Substitutions in a nanobody designed against a DUF4232 domain

The target is a DUF4232 domain-containing protein from Micrococcaceae.

Target sequence: MQDQLGGGAAGSVYRTLRLTNTSEQTCTVEGYPGVSFVDAAGAQIGAPAAREDSAVVPLSVDPGSSVSAVLQQTNAQNYGEQCDLAPAAGLRVYPPGATDSIVLPQELPACSADSIVLMHVGPLQPAY

Starting nanobody, numbered sequentially along the chain like the target: EVQLVESGGGLVQAGGSLRLSCVASGIIDSTPFMAWYRQPPGNERDWVATILRTSTYYADSVKGRFTVSRDNAKNTLYLQMNSLEPEDTATYYCWDLTNNIWGQGTLVTVSS

Co-folded model of the target and the binder:
């Protein structure tokens, strides 16, 4: 996972989730990755990322090429007691339509309360 | 593609020690987030320990007795188990959380 410089809003950080086609065949992807916090045992913490309302287009991804999505992460500590803070050890990411996931290391506080949505994710776009 | 093979299980007396190994058949550099789970007979899998790059995490029931480590040159994850108790009896699995790959398990039996 790769941070985006200068992308912070009040209490938020913007990051880039890069998904690379490691297969030998061109694939097509469309939509949003699923993103959630997980603890050290790999269990989901709180609500998954909400989808940002943006244009979704099909993307053709050649072997070795990547697509990316922008992830906005809000500081869990800004929500006080309602957050029910819990330490996250990583982010679980599901490519659109996939049943398999990958987990990216990221040690940050998260909210275990399902009523608080800490993350928003954009649709997959071409990567540079 | 990573495949995981656990070894080192066996029968040990209470208070004894065992060292479990989990050998990866692929390149382990891309798997910074790995864990040990255990499944006691007739029960669900319980989390034991996790190593995330250099950080280590432990379930309360094993803190101070178990140590997780890795040797990237040997593509191997280790679990050193000391002061074993009968309650530690289980099949132990290594789990590559990064890629969601499980090993086949190695049985540990702790007798009283």
């Amino acid at each position: 996972m790769q941070d985006q410089l200068g992308g912070g809003a009040a209490g938020s950080v913007y990051r880039t989730l890069r998904l690379t086609n490691t297969s030998e065949q061109t694939c097509t992807v469309e939509g949003y990755p699923g993103v959630s916090f997980v603890d050290a045992a790999g269990a989901q913490i709180g609500a998954p990322a909400a989808r940002e309302d943006s244009a979704v287009v099909p993307l053709s991804v050649d072997p070795g090429s990547s697509v990316s999505a922008v992830l906005q992460q809000t500081n869990a500590q800004n929500y006080g007691e309602q957050c029910d803070l819990a330490p996250a050890a990583g982010l679980r990411v599901y490519p659109p339509g996939a049943t398999d996931s990958i987990v990216l290391p990221q040690e940050l506080p998260a909210c275990s309360a399902d009523s608080i949505v800490l993350m928003h994710v954009g649709p997959l776009q071409p990567a540079y | 593609e990573v495949q995981l093979v656990e070894s080192g299980g066996g029968l040990v007396q209470a208070g004894g020690s065992l060292r479990l190994s989990c050998v990866a058949s692929g390149i382990i550099d891309s798997t910074p987030f790995m864990a040990w789970y255990r499944q006691p007979p007739g029960n669900e899998r319980d989390w034991v320990a996790t190593i995330l790059r250099t950080s280590t995490y432990y379930a309360d029931s094993v803190k101070g007795r178990f140590t997780v480590s890795r040797d990237n040159a040997k593509n191997t994850l280790y679990l050193q188990m000391n002061s074993l108790e009968p309650e530690d009896t289980a099949t132990y699995y290594c789990w590559d959380l990064t890629n969601n790959i499980w090993g086949q398990g190695t049985l540990v039996t702790v007798s009283s």

All structures and effects on binding described here are computed estimates that have not been tested by experiment.

It seems that T31N/S55N/T98N, when placed in the starting design, is favorable to predicted binding. In CDR3, T98 pairs backbone to backbone with target V103, whereas N98 reaches that backbone with its side-chain amide. In CDR2, N55 keeps the serine's hydrogen bond to target E107. In CDR1, N31 now grazes target P105, while the binder's P32 loses its contact there. The amide at 98 may suit the exposed strand backbone, but its contribution is not isolated. This variant becomes the running best.

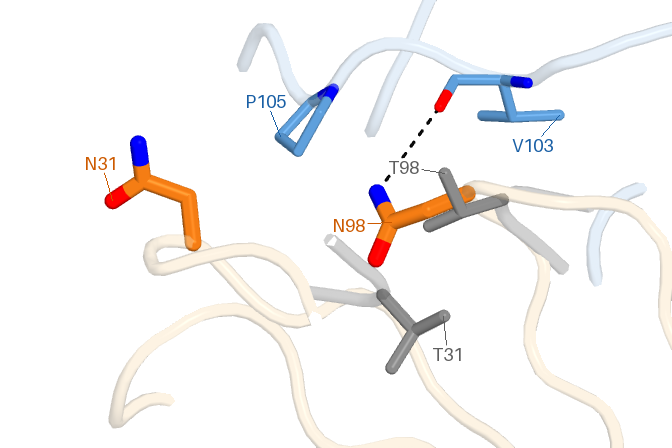
T98N and T31N near target V103 and P105, with old side chains in gray, new ones in orange and target residues in blue. In every panel, a dashed line is a polar contact in that particular model; a bond that most other predictions lack is treated as absent in the text.

Predicted binding, given S30N/N98T/N100D, drops. Position 30 makes no lasting contact either way, and T98 returns to backbone pairing with target V103. The binder's N100 had hydrogen-bonded to target D100, but its replacement only brushes target S101, plausibly because two carboxylates repel. The binder's P32 regains target P105, yet the running best stands.

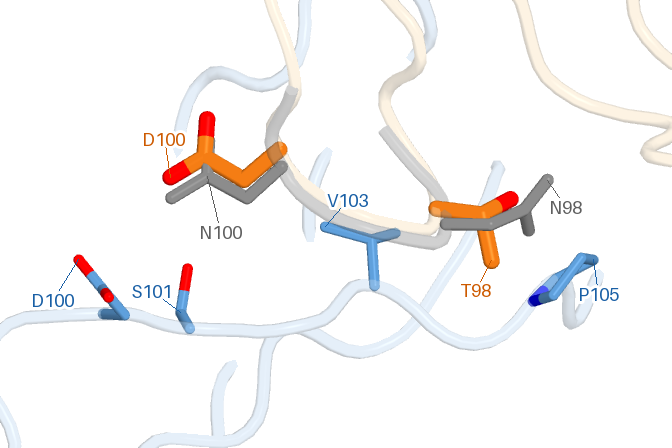
N98T and N100D near target D100, S101, V103 and P105.

With F33Y/L52N/Y57F, the binder is expected to bind much less avidly, and the variant is dropped. No reliable pose emerges, so only the old contacts offer clues. F33 and L52 both lie against target A89 and P105, and Y57 hydrogen-bonds to target E107. A polar asparagine on that nonpolar patch and the missing hydroxyl at 57 are both plausible costs.

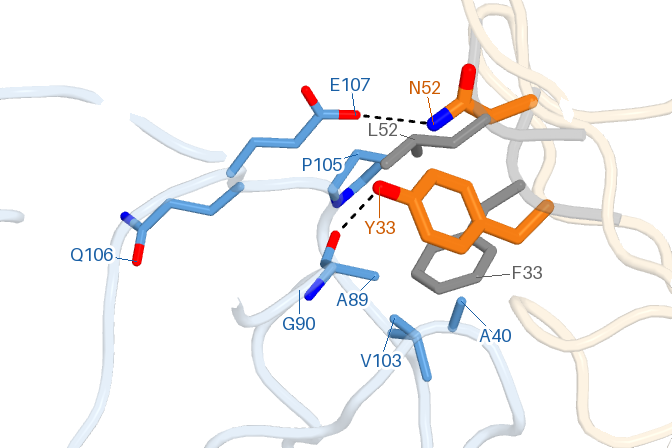
F33Y and L52N near target A89, V103, P105 and E107.

Consider F33G/Y57I. It greatly hurts predicted binding, leaving no dependable model of the complex. Glycine removes the ring that covers target A89, V103 and P105, and isoleucine cannot hydrogen-bond to target E107. Losing both aromatic side chains probably strips away too much contact surface, and the running best is unchanged.

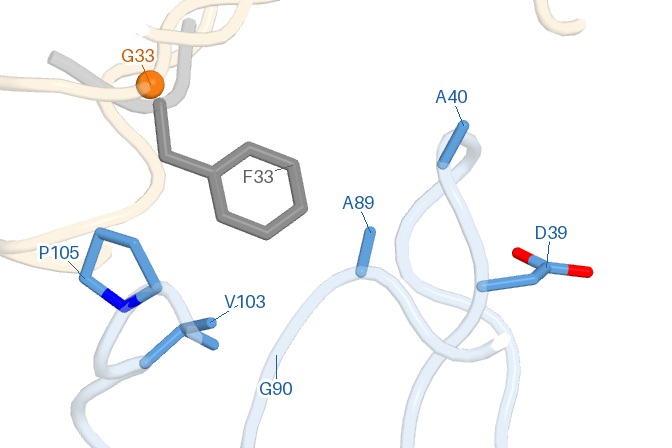
F33G laid onto the running best's pose, near target A89, V103 and P105.

It seems that F33Y/N99R, when placed in the running best, is highly favorable to predicted binding. The pose shifts. Y33 leaves target A89 and P105, stays on V103, meets V38 and hydrogen-bonds to the backbone of D39. R99 lightly touches target D100, an opposite charge, where N99 had no stable contact.

In CDR2, L52, R53 and Y57 gain contacts with target V103, P105 and A89, respectively. Target E107 loses the binder's L52 and N55, and the binder's L97 stops pairing with the backbone of target V103. The new hydroxyl may anchor this arrangement, although the arginine could also contribute. Because F33Y appeared earlier in a poor variant, its companions evidently matter. Both substitutions are carried forward.

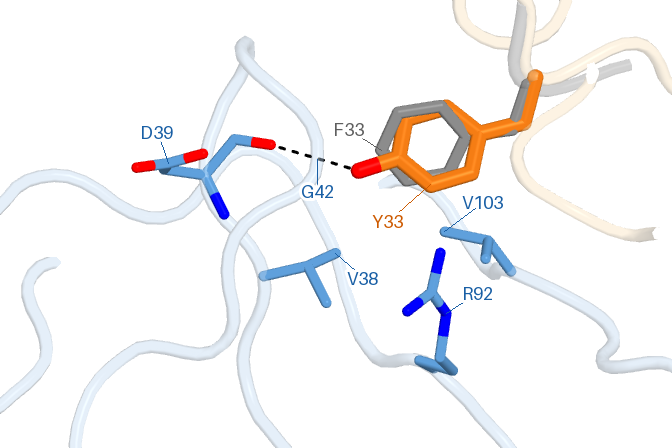
F33Y with the old binder laid onto the new pose, near target V38, D39 and V103.

Predicted binding, given P32I/R53M/L97I, rises. M53 gives up arginine's hydrogen bond to the backbone of target V103 and rests on V103 and P105, a nonpolar surface suited to methionine. I97 keeps leucine's contact with target G42 but loses a backbone hydrogen bond to target R92. I32 just reaches target V103, while the neighboring N31 now packs against target I102 and V103 and hydrogen-bonds to the V103 backbone. Removing the proline may let CDR1 settle closer. This variant is the new running best.

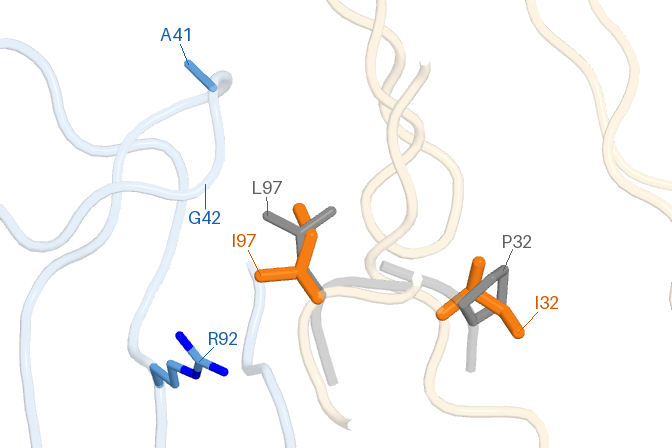
L97I and P32I, with target A41, G42 and R92.

With I32T/Y57Q, the binder is predicted to bind far less avidly, and no convincing pose is found. I32 makes only a marginal contact, whereas Y57 lies across target A40 and A89 and hydrogen-bonds to E107. Glutamine can form hydrogen bonds but has no ring to cover the alanines, making it the likelier cause. Neither substitution is kept.

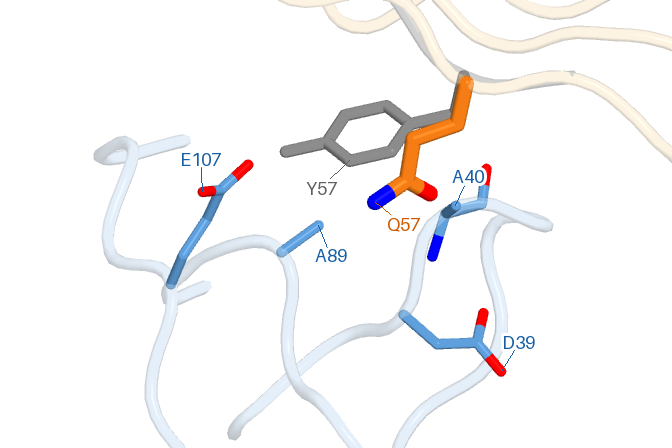
Y57Q laid onto the running best's pose, near target A40, A89 and E107.

Take N31I/N55G/Y57R. It sharply weakens predicted binding and is set aside without a trustworthy pose. Isoleucine lacks the amide that N31 offers to the target backbone, while glycine removes only N55's light touches on target P105 and E107. Arginine at 57 could in principle pair with target E107, but charge may be a poor replacement for a flat ring.

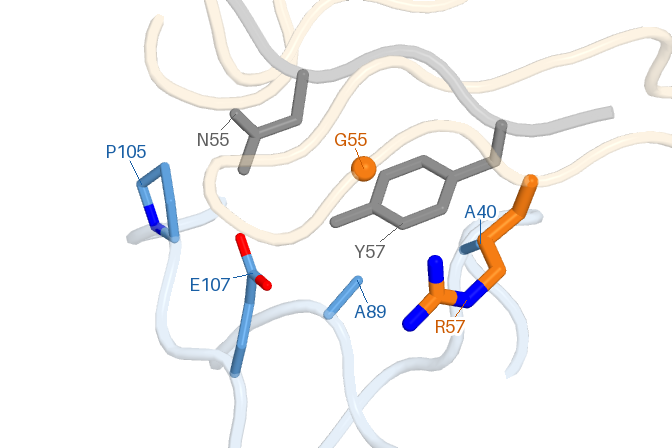
Y57R and N55G near target A40, A89, P105 and E107.

It seems that I97L/N98T/R99N, when placed in the running best, is very unfavorable to predicted binding. Restoring these starting CDR3 residues leaves the binder's position uncertain. In the running best, N98 holds target S101 through both backbone and side-chain hydrogen bonds, and R99 lies against target D100. The shifted pose may depend on these contacts, and leucine at 97 has already been compatible with it. The reversions are rejected.

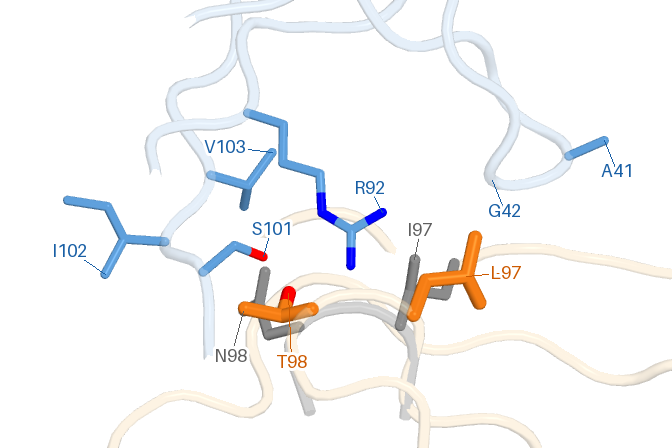
N98T and I97L laid onto the running best's pose, near target G42, R92 and S101.

Predicted binding, given L52N/N55S/N98G, drops steeply, and the complex cannot be modeled with confidence. Serine at 55 alters only a peripheral contact. Asparagine at 52, however, brings a polar group to target A89, V103 and P105, and glycine at 98 removes the side chain that meets target S101. Either could explain the loss, and the running best remains.

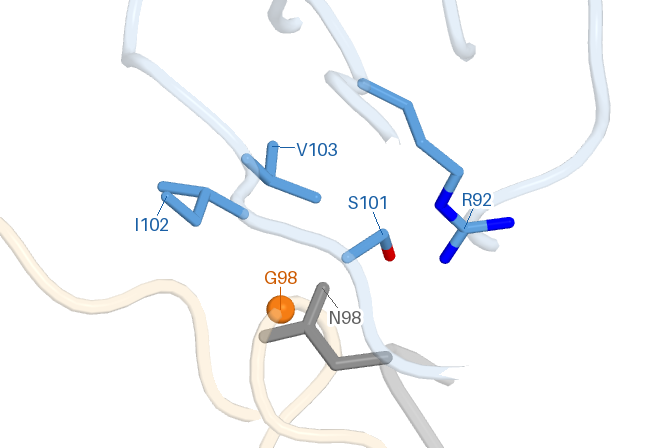
N98G near target R92, S101, I102 and V103.

With Y33D/W95L, the binder is expected to hold the target much more weakly, with no credible pose. Y33 and W95, at the base of CDR3, both press against target G42. Glycine has no side chain, so large rings can approach its backbone closely. The smaller replacements probably leave a gap, and aspartate adds a negative charge near target D39. The variant is discarded.

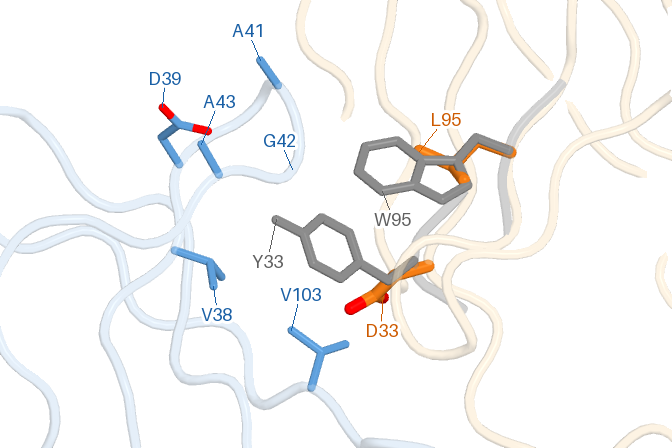
Y33D and W95L laid onto the running best's pose, near target V38, D39, G42 and V103.

Now consider Y33F/I97L/N98T. It badly hurts predicted binding and yields no settled pose. R99 is retained this time, so the arginine is not enough to preserve the interface. Loss of the hydroxyl that reaches target D39 and the amide that reaches target S101 is a reasonable explanation. The running best keeps both.

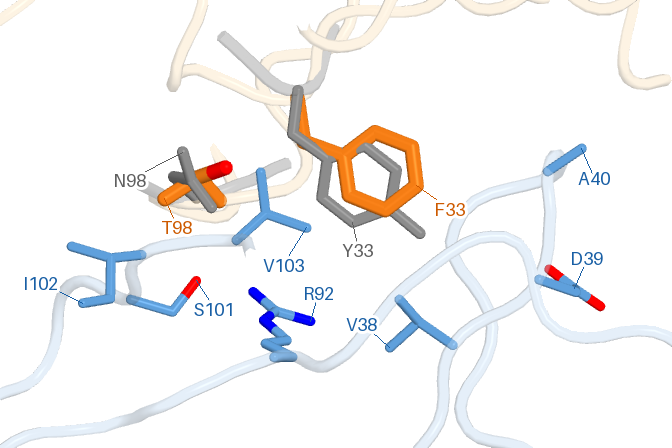
Y33F and N98T laid onto the running best's pose, near target D39, S101 and V103.

It seems that N31R/L52I/R99Y, when placed in the running best, is strongly unfavorable to predicted binding, and it is not adopted. Without a reliable pose, the cause is open. Arginine may crowd N31's place beside target I102 and V103, isoleucine branches closer to the backbone than leucine and may fit differently, and tyrosine removes the positive charge beside target D100.

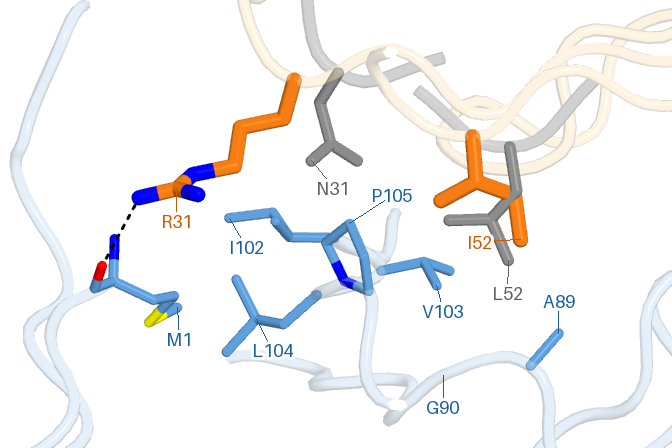
L52I and N31R near target A89, I102, V103 and P105.

Predicted binding, given L52N/Y57F/R99F, falls sharply, again with no dependable pose. L52N and Y57F have now fared poorly together twice, consistent with CDR2 needing its nonpolar contact, its hydroxyl for target E107, or both. Phenylalanine at 99 also gives up the charge near target D100. The running best is retained.

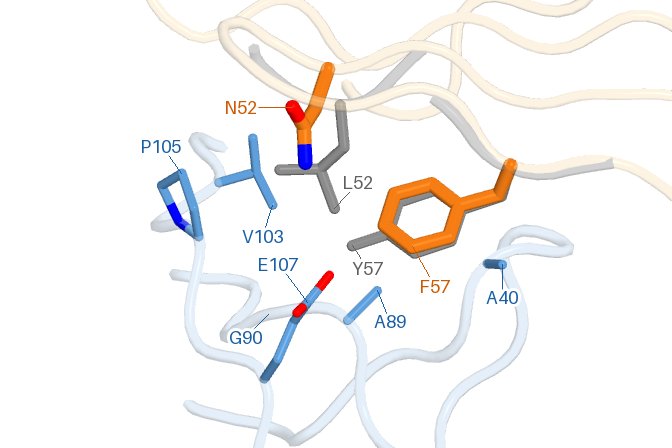
L52N and Y57F laid onto the running best's pose, near target A89, V103, P105 and E107.

With Y33F/Y57F/N98A, the binder is predicted to bind much less avidly, so the variant is passed over. Here the new contacts can be inspected. F33 still covers target V38, G42 and V103, F57 still covers target A40 and A89, and A98 keeps its backbone bonds to target S101. Missing are the side-chain hydrogen bonds to target D39, E107 and S101, along with N31's packing against target V103. Since most packing survives, these polar groups appear to matter collectively.

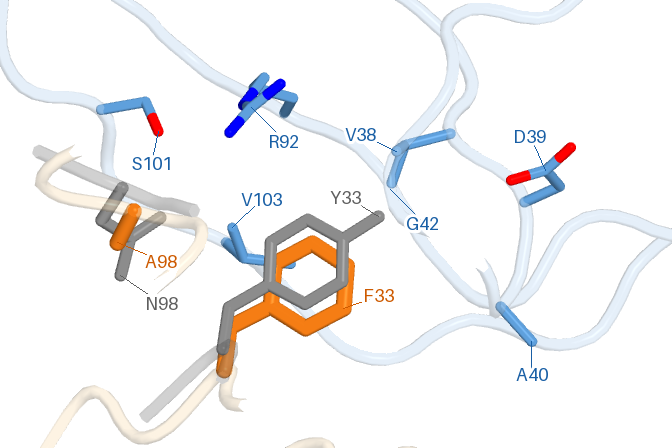
Y33F and N98A near target V38, D39, G42 and S101.

Turn to Y57R/N98T/R99W. It severely hurts predicted binding, and no pose can be trusted. Y57R and N98T have each occurred in other weakened variants, and tryptophan replaces a flexible cation with a bulky neutral ring beside target D100. Contacts in both CDR2 and CDR3 are probably disturbed, and none of the substitutions is kept.

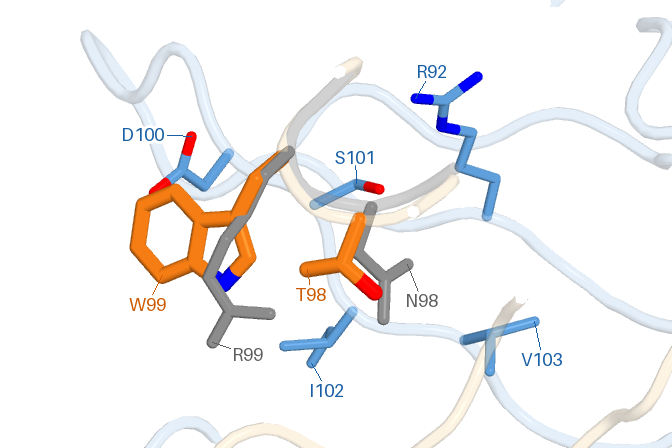
N98T and R99W laid onto the running best's pose, near target D100 and S101.

It seems that Y33F/N98T/R99H, when placed in the running best, is highly unfavorable to predicted binding. F33 trades target V38, D39 and G42 for A40 and A89 while staying on V103. T98 and H99 only skim the target around S101, and N31 loses its hold on target I102 and V103. N55 regains its hydrogen bond to target E107, suggesting a drift back toward the earlier arrangement. The running best is unchanged.

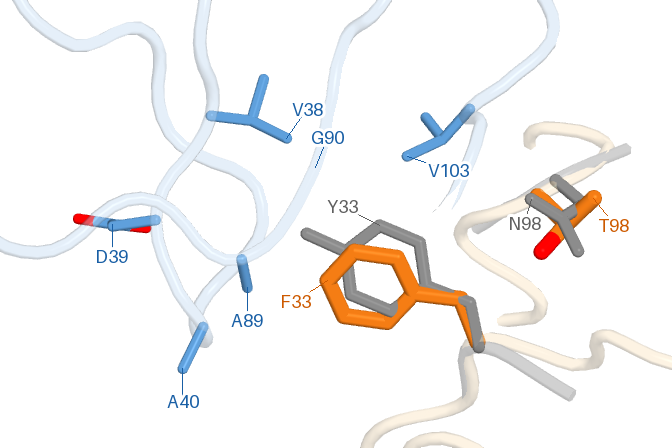
Y33F and N98T with the old binder laid onto the new pose, near target V38, A40, A89 and V103.

The best design overall is the one produced by P32I/R53M/L97I, which carries T31N/P32I/F33Y/R53M/S55N/L97I/T98N/N99R relative to the start. Its interface is modeled with confidence, and its predicted binding is far stronger than the starting design's.

Final sequence: EVQLVESGGGLVQAGGSLRLSCVASGIIDSNIYMAWYRQPPGNERDWVATILMTNTYYADSVKGRFTVSRDNAKNTLYLQMNSLEPEDTATYYCWDINRNIWGQGTLVTVSS

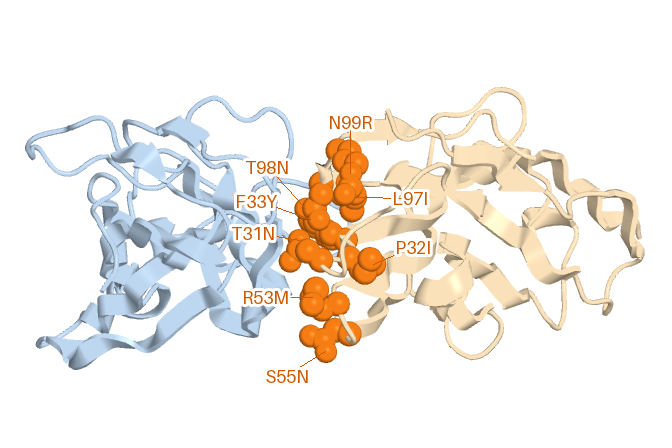
The final complex, with the target in pale blue, the binder in pale orange and side chains that differ from the start as orange spheres.

The predictions favor a binder that covers the target's small nonpolar residues and places hydrogen-bonding groups around them. On the target loop from D39 to G42, they favor tyrosine at binder position 33, with W95 and I97 against G42. The binder's Y37, W47 and T50, never varied here, engage target A40 and A41. The strand surface of target A89, V103 and P105 suits nonpolar side chains such as L52 and M53, while Y57 supplies both a ring for the alanines and a hydroxyl for target E107. Asparagines at 31 and 98 serve the target's V103 backbone and S101, and arginine at 99 complements target D100.

The same predictions argue against removing the tyrosine hydroxyls, shrinking the aromatic residues, making position 52 polar, replacing N98 or placing an acid near target D100. Every variant combines several substitutions, so these preferences are firmer as a set than for any single position.